# Fitting a minibinder to a BFN domain

How can a small protein cover a surface where greasy side chains lie among charged groups and the polar backbone of a strand? Burying the hydrocarbon is useful, but any polar group stripped of water needs a new partner. That is the problem posed by this site on a BFN domain-containing protein from Katanobacteria.

Target sequence: MFKFNFIYIPTNYNRVFECDLILIKHNSCDSKTTHTLYFYCKKENYLITIESTSILIETLIENNDKTEYGLYLSISFLIKYFKAKISKIIILNCSCCQIYIEHKFKQFQIHIALEDALILAKLDNCKMYMTENIISDFGIKITKELLEKALNSSD

Starting binder, 80 residues: MKKLSNREIAIAFLAAADAIQKDGASIEEVKENLQPFIDAVDDKELKKIMEKAFKRILKKYKKKGGKKKKKKSKIKIYIV

Here is the predicted structure of the unmutated complex.
């Protein structure tokens, strides 16, 4: 038996739901910076918030081309150089993601910090997913009635 | 990442408005942070609805008398 015994760990025991990062709130108080990340799961109409103190979130919100993208661009280039691609990311909790890398007929997964995964997902424009447990624990349901009432509320 | 739909922009607008008001932002911060959502919507009818909601938020914010918790906090909201 000489088949590759590599660390190909099964990744998903939970249902996952496609989400988008729609909003970043930057809050600076007494030289401390925090960010609130707002994710929206449109199929289930959930809004989910995750807090981050990482400076890396600044990379997501800057429109300046001379940002920290250099390292992430190099990572994206190396993946493509080896004829692979990032197929998706899955947010597992408030700090950890899985990045799925596809090469030919194989998929590999790597655990990576949330903020790094978000930057790579933005660069590669890959789909993002969130596990059901996060939605269940931290999701706020945005019903059609709530949205219409909030937008059209009378005085 | 894909471009946000008009519905997603409206949801983000309401979330941003709620967050800014809870954080005690100044009226200038409210105007600065919420206007971009209205500008991003390309549906004329939705844009009008959001403009009306924006004006109502500003009126309510003025009537609260502006809490003067002048802690050195700065708030900025970004559409992603």
């Amino acid at each position: 038996m000489f088949k590759f015994n590599f660390i190909y760990i099964p990744t998903n025991y939970n249902r996952v739901f496609e989400c988008d990062l729609i909003l970043i709130k930057h809050n600076s108080c007494d030289s401390k910076t925090t960010h609130t990340l707002y994710f929206y799961c449109k199929k289930e109409n959930y809004l989910i918030t995750i807090e981050s103190t990482s400076i890396l979130i600044e990379t997501l919100i800057e429109n300046n081309d001379k940002t920290e993208y250099g390292l992430y661009l190099s990572i994206s280039f190396l993946i493509k150089y080896f004829k692979a691609k990032i197929s998706k990311i899955i947010i597992l909790n408030c700090s950890c993601c899985q990045i799925y890398i596809e090469h030919k007929f194989k998929q590999f997964q790597i655990h990576i910090a949330l903020e790094d995964a978000l930057i790579l997902a933005k660069l590669d424009n890959c789909k993002m997913y969130m596990t059901e447990n996060i939605i269940s624990d931290f999701g706020i349901k945005i019903t059609k009635e709530l949205l219409e009432k909030a937008l059209n509320s009378s005085d | 990442m894909k471009k946000l739909s008009n519905r997603e922009i409206a949801i983000a607008f309401l979330a941003a408005a709620d967050a800014i008001q809870k954080d005690g932002a100044s009226i200038e911060e409210v105007k600065e942070n919420l206007q971009p959502f209205i500008d991003a919507v390309d549906d004329k009818e939705l844009k009008k609805i959001m403009e009306k909601a924006f004006k109502r938020i500003l009126k309510k914010y003025k009537k609260k008398g502006g809490k003067k918790k002048k802690k050195k906090s700065k708030i900025k909201i970004y559409i992603v």

The binder lays its first helix across the target's strands, sets its third helix against the target's C-terminal helix, and pairs its own final strand with a target strand. All structures here are models, and the effects on binding are computed estimates that no experiment has tested.

Each candidate makes one mutation in the binder and is compared with the reference, the best design up to that point.

## The helices and the paired strand

Problem: Binder Phe13, in helix 1, only grazes target Leu151. What does p.Phe13Ile do?

Solution: It is predicted to bind worse, and the reference stands. The model cannot place this candidate reliably. So faint a contact hardly explains that, though the ring may help support the binder's own fold.

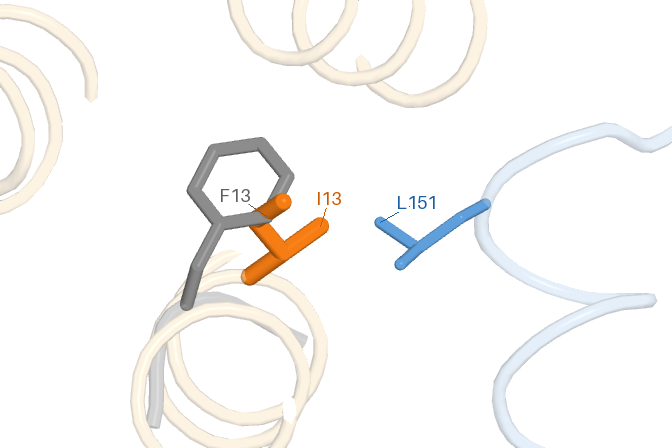
Close-up of p.Phe13Ile laid onto the earlier pose near target Leu151, with the old side chain gray, the new one orange and target residues blue. The close-ups each come from a single predicted structure, whose polar contacts are dashed; a bond that most other predictions lack is treated as absent in the text.

Problem: Binder Glu51, in helix 3, has no lasting contact with the target. How does p.Glu51Tyr compare?

Solution: It scores level with the reference and is not kept. Tyrosine finds no partner either, probably because this position lies outside the interface.

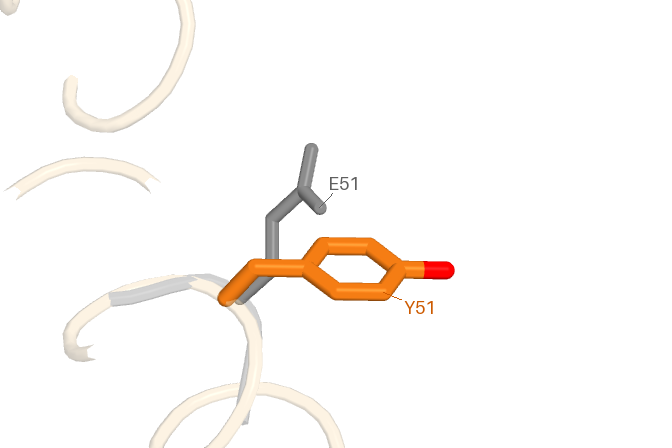
Close-up of p.Glu51Tyr, with no target residue near enough to draw.

Problem: In the binder's strand, Ile77 rests against target Leu23 and Lys25. What follows from p.Ile77Leu?

Solution: The mutation is predicted to be harmless but brings no gain, so isoleucine stays. Leucine meets the same two residues, suggesting that either branching pattern can cover them.

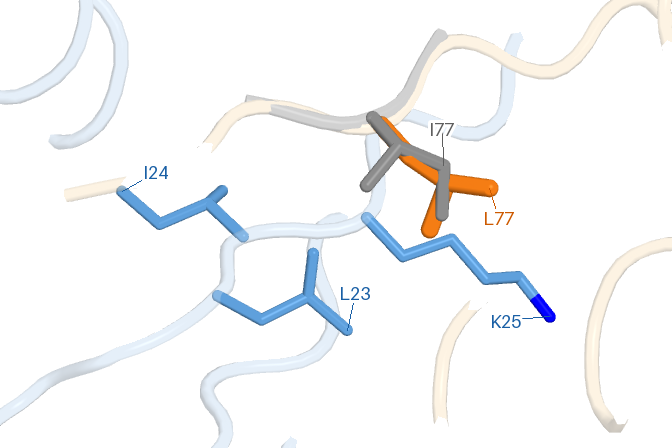
Close-up of p.Ile77Leu with target Leu23, Ile24 and Lys25.

Problem: Binder Ala19, in helix 1, sits against target Lys25. What happens with p.Ala19Leu?

Solution: The calculation disfavors it, and it is dropped. No dependable binding arrangement emerges, so any reason is tentative, but leucine may need more room than this spot offers.

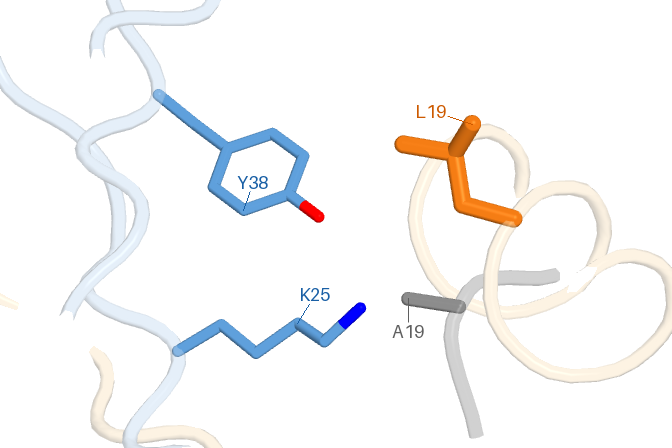
Close-up of p.Ala19Leu with target Lys25 and Tyr38.

Problem: Binder Leu14, in helix 1, lies against Ala150 and Leu151 of the target's C-terminal helix. How does p.Leu14Val fare?

Solution: It is predicted to bind better and becomes the reference. Valine keeps both partners and adds target Leu147, while binder Arg7 gives up its own contact with that leucine. The shorter side chain may let the helices nest more comfortably.

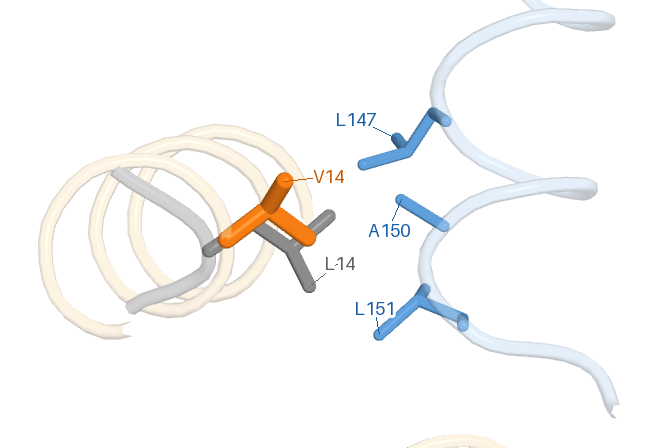
Close-up of p.Leu14Val with target Leu147, Ala150 and Leu151.

Problem: Binder Ala19 still presents its methyl group to target Lys25. What is the effect of p.Ala19Asn?

Solution: This candidate scores below the reference and is set aside. Asparagine touches and hydrogen-bonds to target Lys25 and Tyr38, but new bonds need not repay the cost of displacing water. Since both a greasy and a polar replacement lose, size is the likelier common cause.

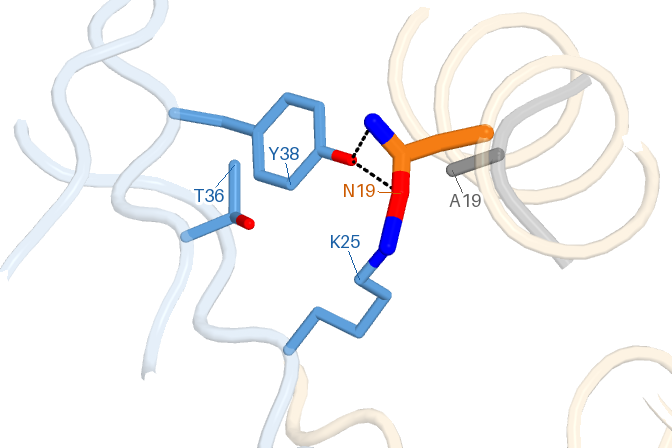
Close-up of p.Ala19Asn with target Lys25, Thr36 and Tyr38.

## The N-terminal loop and the start of helix 1

Problem: In the reference, binder Lys2 forms a salt bridge from the N-terminal loop to target Asp20. What does p.Lys2Arg change?

Solution: It is predicted to boost binding and is carried forward alongside Val14. Arginine keeps the salt bridge and also lies against Asp20. Its broad, flat guanidinium group may engage the carboxylate well enough to offset the nearby positive charge of target Lys42.

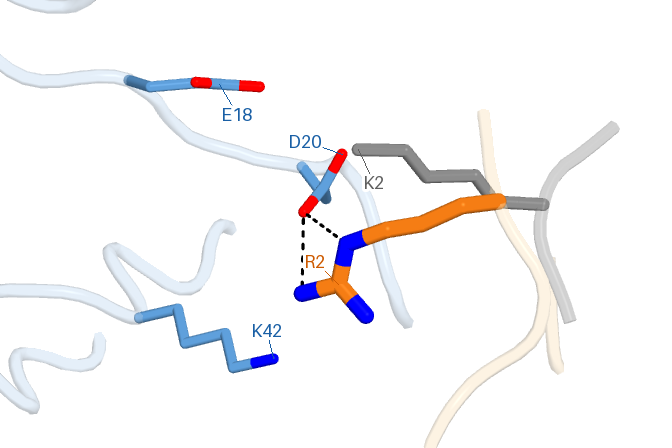
Close-up of p.Lys2Arg with target Glu18, Asp20 and Lys42.

Problem: Binder Ile11, in helix 1, is surrounded by target Tyr40, Ile142 and Leu147. How does p.Ile11Val, one carbon smaller, perform?

Solution: It is predicted to bind much worse and is rejected. The binder settles in a different position, with valine against target Ile22, Leu23, Tyr38 and Leu47. Binder Arg2 loses its salt bridge, and binder Leu4 leaves target Ile22. Isoleucine's extra reach probably helps seat the whole helix.

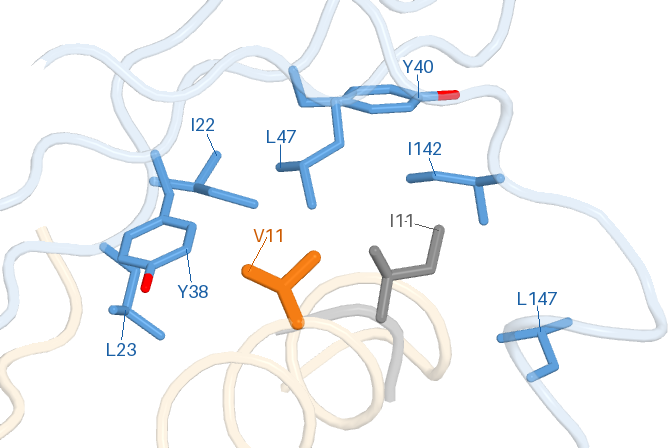
Close-up of p.Ile11Val with target Ile22, Leu23, Tyr38, Tyr40, Leu47, Ile142 and Leu147.

Problem: Binder Arg7, in helix 1, hydrogen-bonds to target Tyr40 and Asn45 and to the backbone of target Ile142. What comes of reversing its charge with p.Arg7Glu?

Solution: The mutation is predicted to be harmful, so arginine remains. Glutamate leans on Tyr40 but makes none of those bonds, as expected of a group that accepts hydrogen bonds and cannot donate them. The contacts of binder Arg2 with target Asp20 and binder Leu4 with target Ile22 also vanish, so the cost may not be purely local.

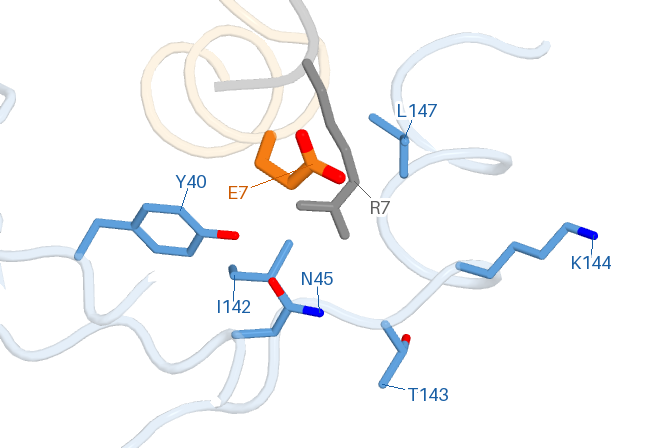
Close-up of p.Arg7Glu with target Tyr40, Asn45, Ile142, Thr143, Lys144 and Leu147.

## Around the target's C-terminal helix

Problem: Binder Ala53, in helix 3, just brushes target Leu151. Where does p.Ala53Lys land?

Solution: The calculation favors it, and Lys53 joins Arg2 and Val14 in the reference. Lysine lies along Leu151 and hydrogen-bonds to the backbone of target Ala150 and Ser153. Both parts of it seem useful: the hydrocarbon stem covers a leucine, while the amine meets carbonyls left exposed where the helix ends.

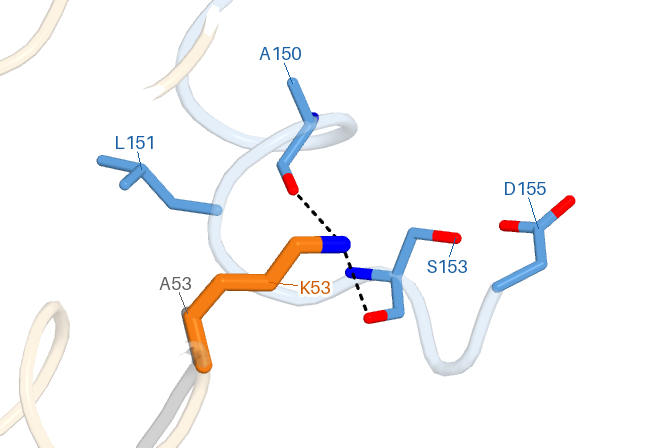
Close-up of p.Ala53Lys with target Ala150, Leu151, Ser153 and Asp155.

Problem: Binder Ala10, in helix 1, touches target Leu147. What results from p.Ala10Glu?

Solution: It is predicted to diminish binding and is not adopted. Glutamate still meets Leu147, but the binder moves and its Arg2 parts from target Asp20. A larger, charged group is probably awkward against this hydrophobic surface.

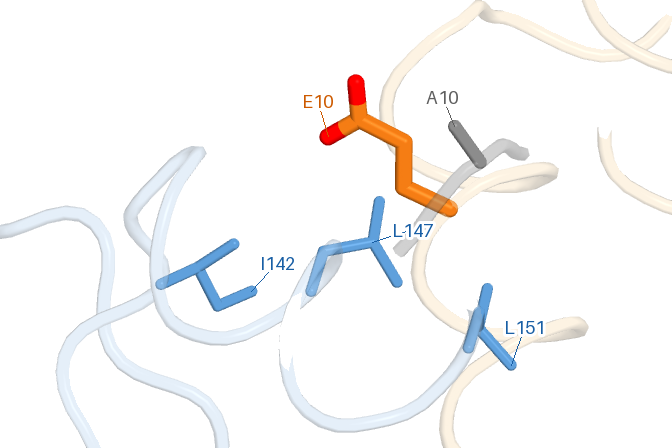
Close-up of p.Ala10Glu with target Ile142, Leu147 and Leu151.

Problem: With Lys53 in place, binder Ile11 still contacts target Tyr40, Ile142 and Leu147. What does p.Ile11Val do in this setting?

Solution: It scores far below the reference, which is retained. Valine holds on to Ile142 but trades the other partners for target Ile22 and Leu47, and binder Arg7 loses its bond to target Asn45. In both settings valine gives up Tyr40 and Leu147, suggesting it is too short to span this pocket.

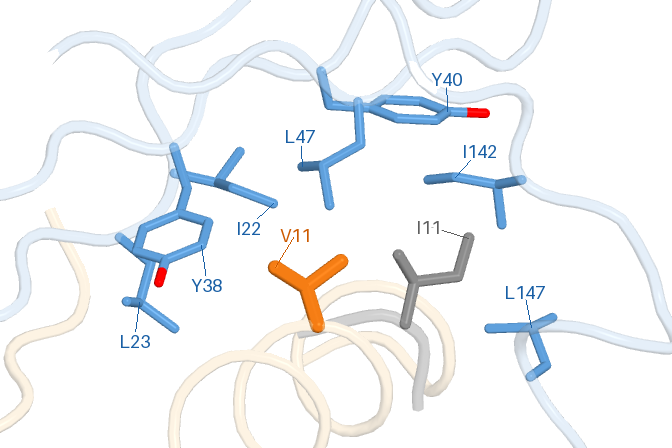
Close-up of p.Ile11Val in the Lys53 design, with target Ile22, Leu23, Tyr38, Tyr40, Leu47, Ile142 and Leu147.

## The strand edge and the face of helix 1

Problem: Lys76, in the binder's strand, pairs backbone to backbone with target His26. How does p.Lys76Arg compare?

Solution: Predicted binding is essentially unchanged, and lysine stays. Arginine makes the same pairing, which plausibly depends little on which basic side chain is attached.

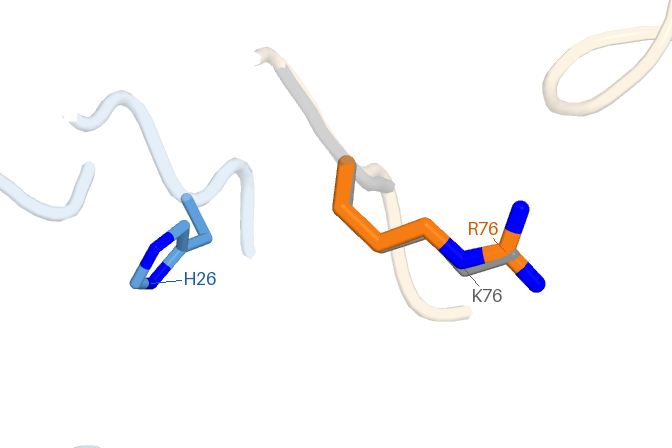
Close-up of p.Lys76Arg with target His26.

Problem: Binder Glu8, in helix 1, rests on target Tyr40. What is the outcome of p.Glu8Asn?

Solution: The candidate is predicted to bind worse and is discarded. Asparagine still touches the tyrosine, though binder Arg2 no longer lies as closely against target Asp20. The contacts give no clear cause; asparagine's weaker tendency to form helices, or the lost charge, may contribute.

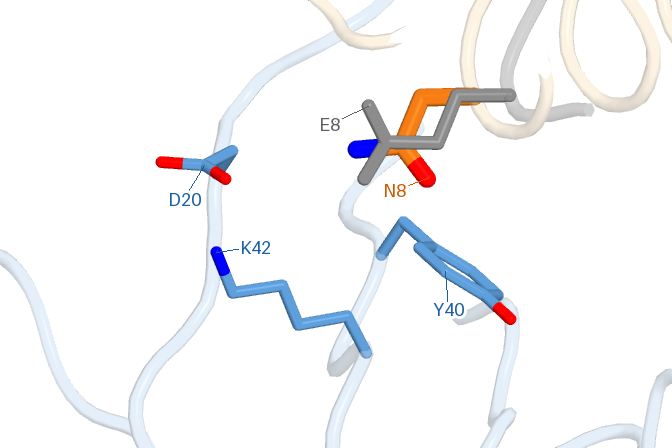
Close-up of p.Glu8Asn with target Asp20, Tyr40 and Lys42.

Problem: In the current reference, binder Arg7 retains its hydrogen bonds to target Tyr40, Asn45 and the Ile142 backbone. How does p.Arg7Glu fare here?

Solution: It scores about the same as the reference and is not kept. Glutamate loses those bonds and only skims target Lys144 and Leu147, yet this time the rest of the interface holds. Perhaps binder Lys53 steadies the complex, making Arg7's bonds less important than before.

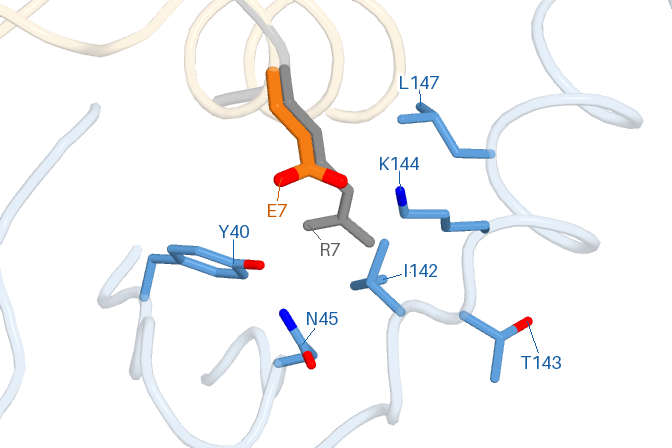
Close-up of p.Arg7Glu in the Lys53 design, with target Tyr40, Asn45, Ile142, Thr143, Lys144 and Leu147.

Problem: Binder Ala12, in helix 1, faces target Leu23. What happens with p.Ala12Glu?

Solution: The calculation strongly disfavors it, so alanine stays. Glutamate presses against target Ile22 and Leu23, and binder Leu4 loses touch with Ile22. The likely costs are crowding and a charge placed among side chains that cannot compensate it.

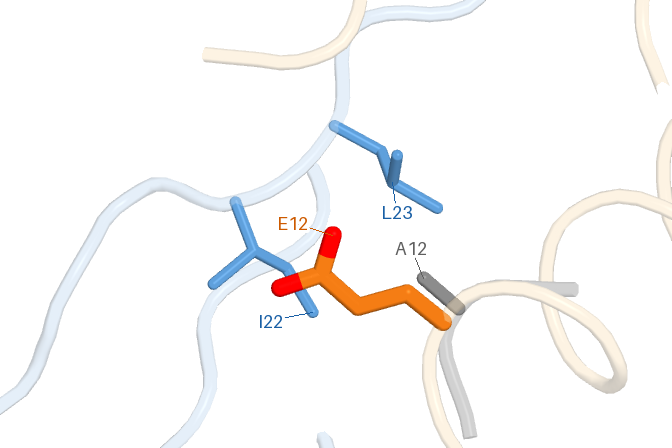
Close-up of p.Ala12Glu with target Ile22 and Leu23.

## Helix 3 and the N-terminal loop

Problem: Binder Arg56, in helix 3, hydrogen-bonds to the backbone of target Leu151 and Ser153 and touches target Asn152. What does p.Arg56Asn do?

Solution: It is predicted to be harmless, with no gain to justify keeping it. Asparagine makes no persistent contact with the target. The lost bonds may be worth little at this exposed rim, especially with binder Lys53 serving the same helix end.

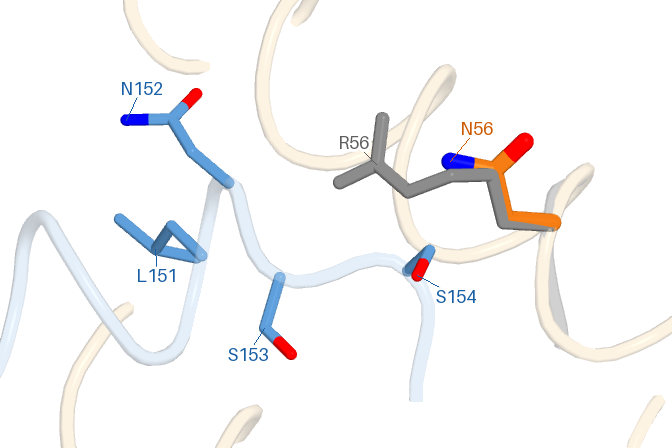
Close-up of p.Arg56Asn with target Leu151, Asn152, Ser153 and Ser154.

Problem: Binder Met50, in helix 3, makes only glancing contact with target Leu151. How does p.Met50Gln perform?

Solution: It is predicted to diminish binding sharply and is rejected. Glutamine has no regular target partner, and the distant salt bridge from binder Arg2 to target Asp20 disappears. The small local change does not explain this; methionine may help hold the binder's helices together.

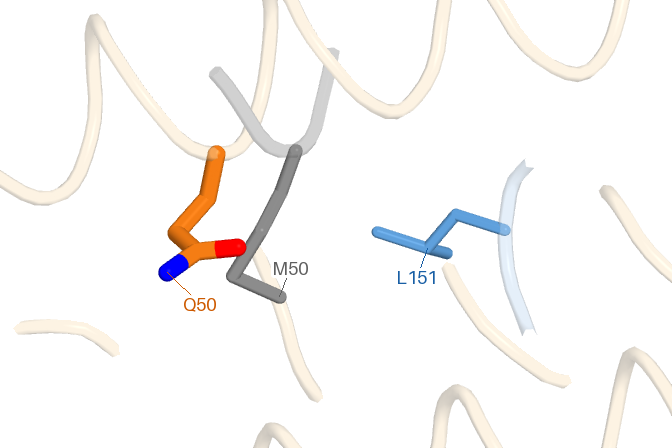
Close-up of p.Met50Gln with target Leu151.

Problem: Binder Leu4, in the N-terminal loop, lies against target Ile22. What follows from p.Leu4Ile?

Solution: This candidate scores far below the reference and is dropped. Isoleucine loses contact with the target, the binder repositions, and its Arg2 lets go of target Asp20. The two side chains are isomers, so shape is the likely issue: branching next to the backbone may keep the loop from reaching Ile22.

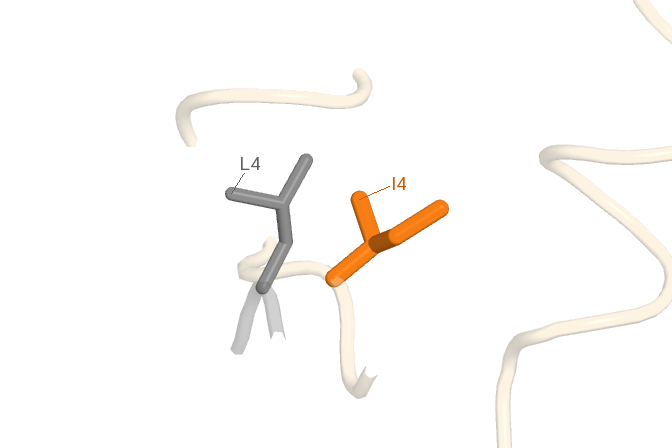
Close-up of p.Leu4Ile, with the old binder laid onto the new pose and no target residue near enough to draw.

## The complete interface

The best design overall is p.Lys2Arg/p.Leu14Val/p.Ala53Lys. It is predicted to bind far better than the starting binder, and its interface is modeled with confidence.

Final binder: MRKLSNREIAIAFVAAADAIQKDGASIEEVKENLQPFIDAVDDKELKKIMEKKFKRILKKYKKKGGKKKKKKSKIKIYIV

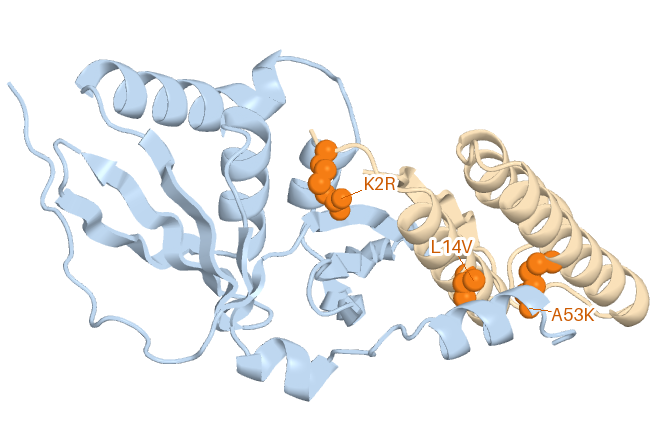
The whole final complex, with the target pale blue, the binder pale orange and side chains that differ from the start shown as orange spheres.

So what does this target want? The predictions favor a closely fitted hydrophobic center. That means binder Ile11 among target Tyr40, Ile142 and Leu147, binder Val14 against target Ala150 and Leu151, and binder Leu4 on target Ile22. Small alanines are preferred at binder positions 10, 12 and 19, where the first helix comes close to the target.

At the edges, the predictions favor long, basic side chains with suitable partners: binder Arg2 at target Asp20, and binder Lys53 at the end of the target's C-terminal helix. The bonds from binder Arg56 appear dispensable, while the value of binder Arg7 depends on the setting. The binder's strand pairs with the backbone of target Ile22, Ile24, His26 and Ser28, and tolerates the conservative swaps tried at its positions 76 and 77.

The calculations argue against shortening binder Ile11, changing the branching of Leu4, enlarging the close-set alanines, or replacing Glu8 with asparagine. They also favor keeping binder Phe13 and Met50, which seem to matter more than their light contacts with the target suggest.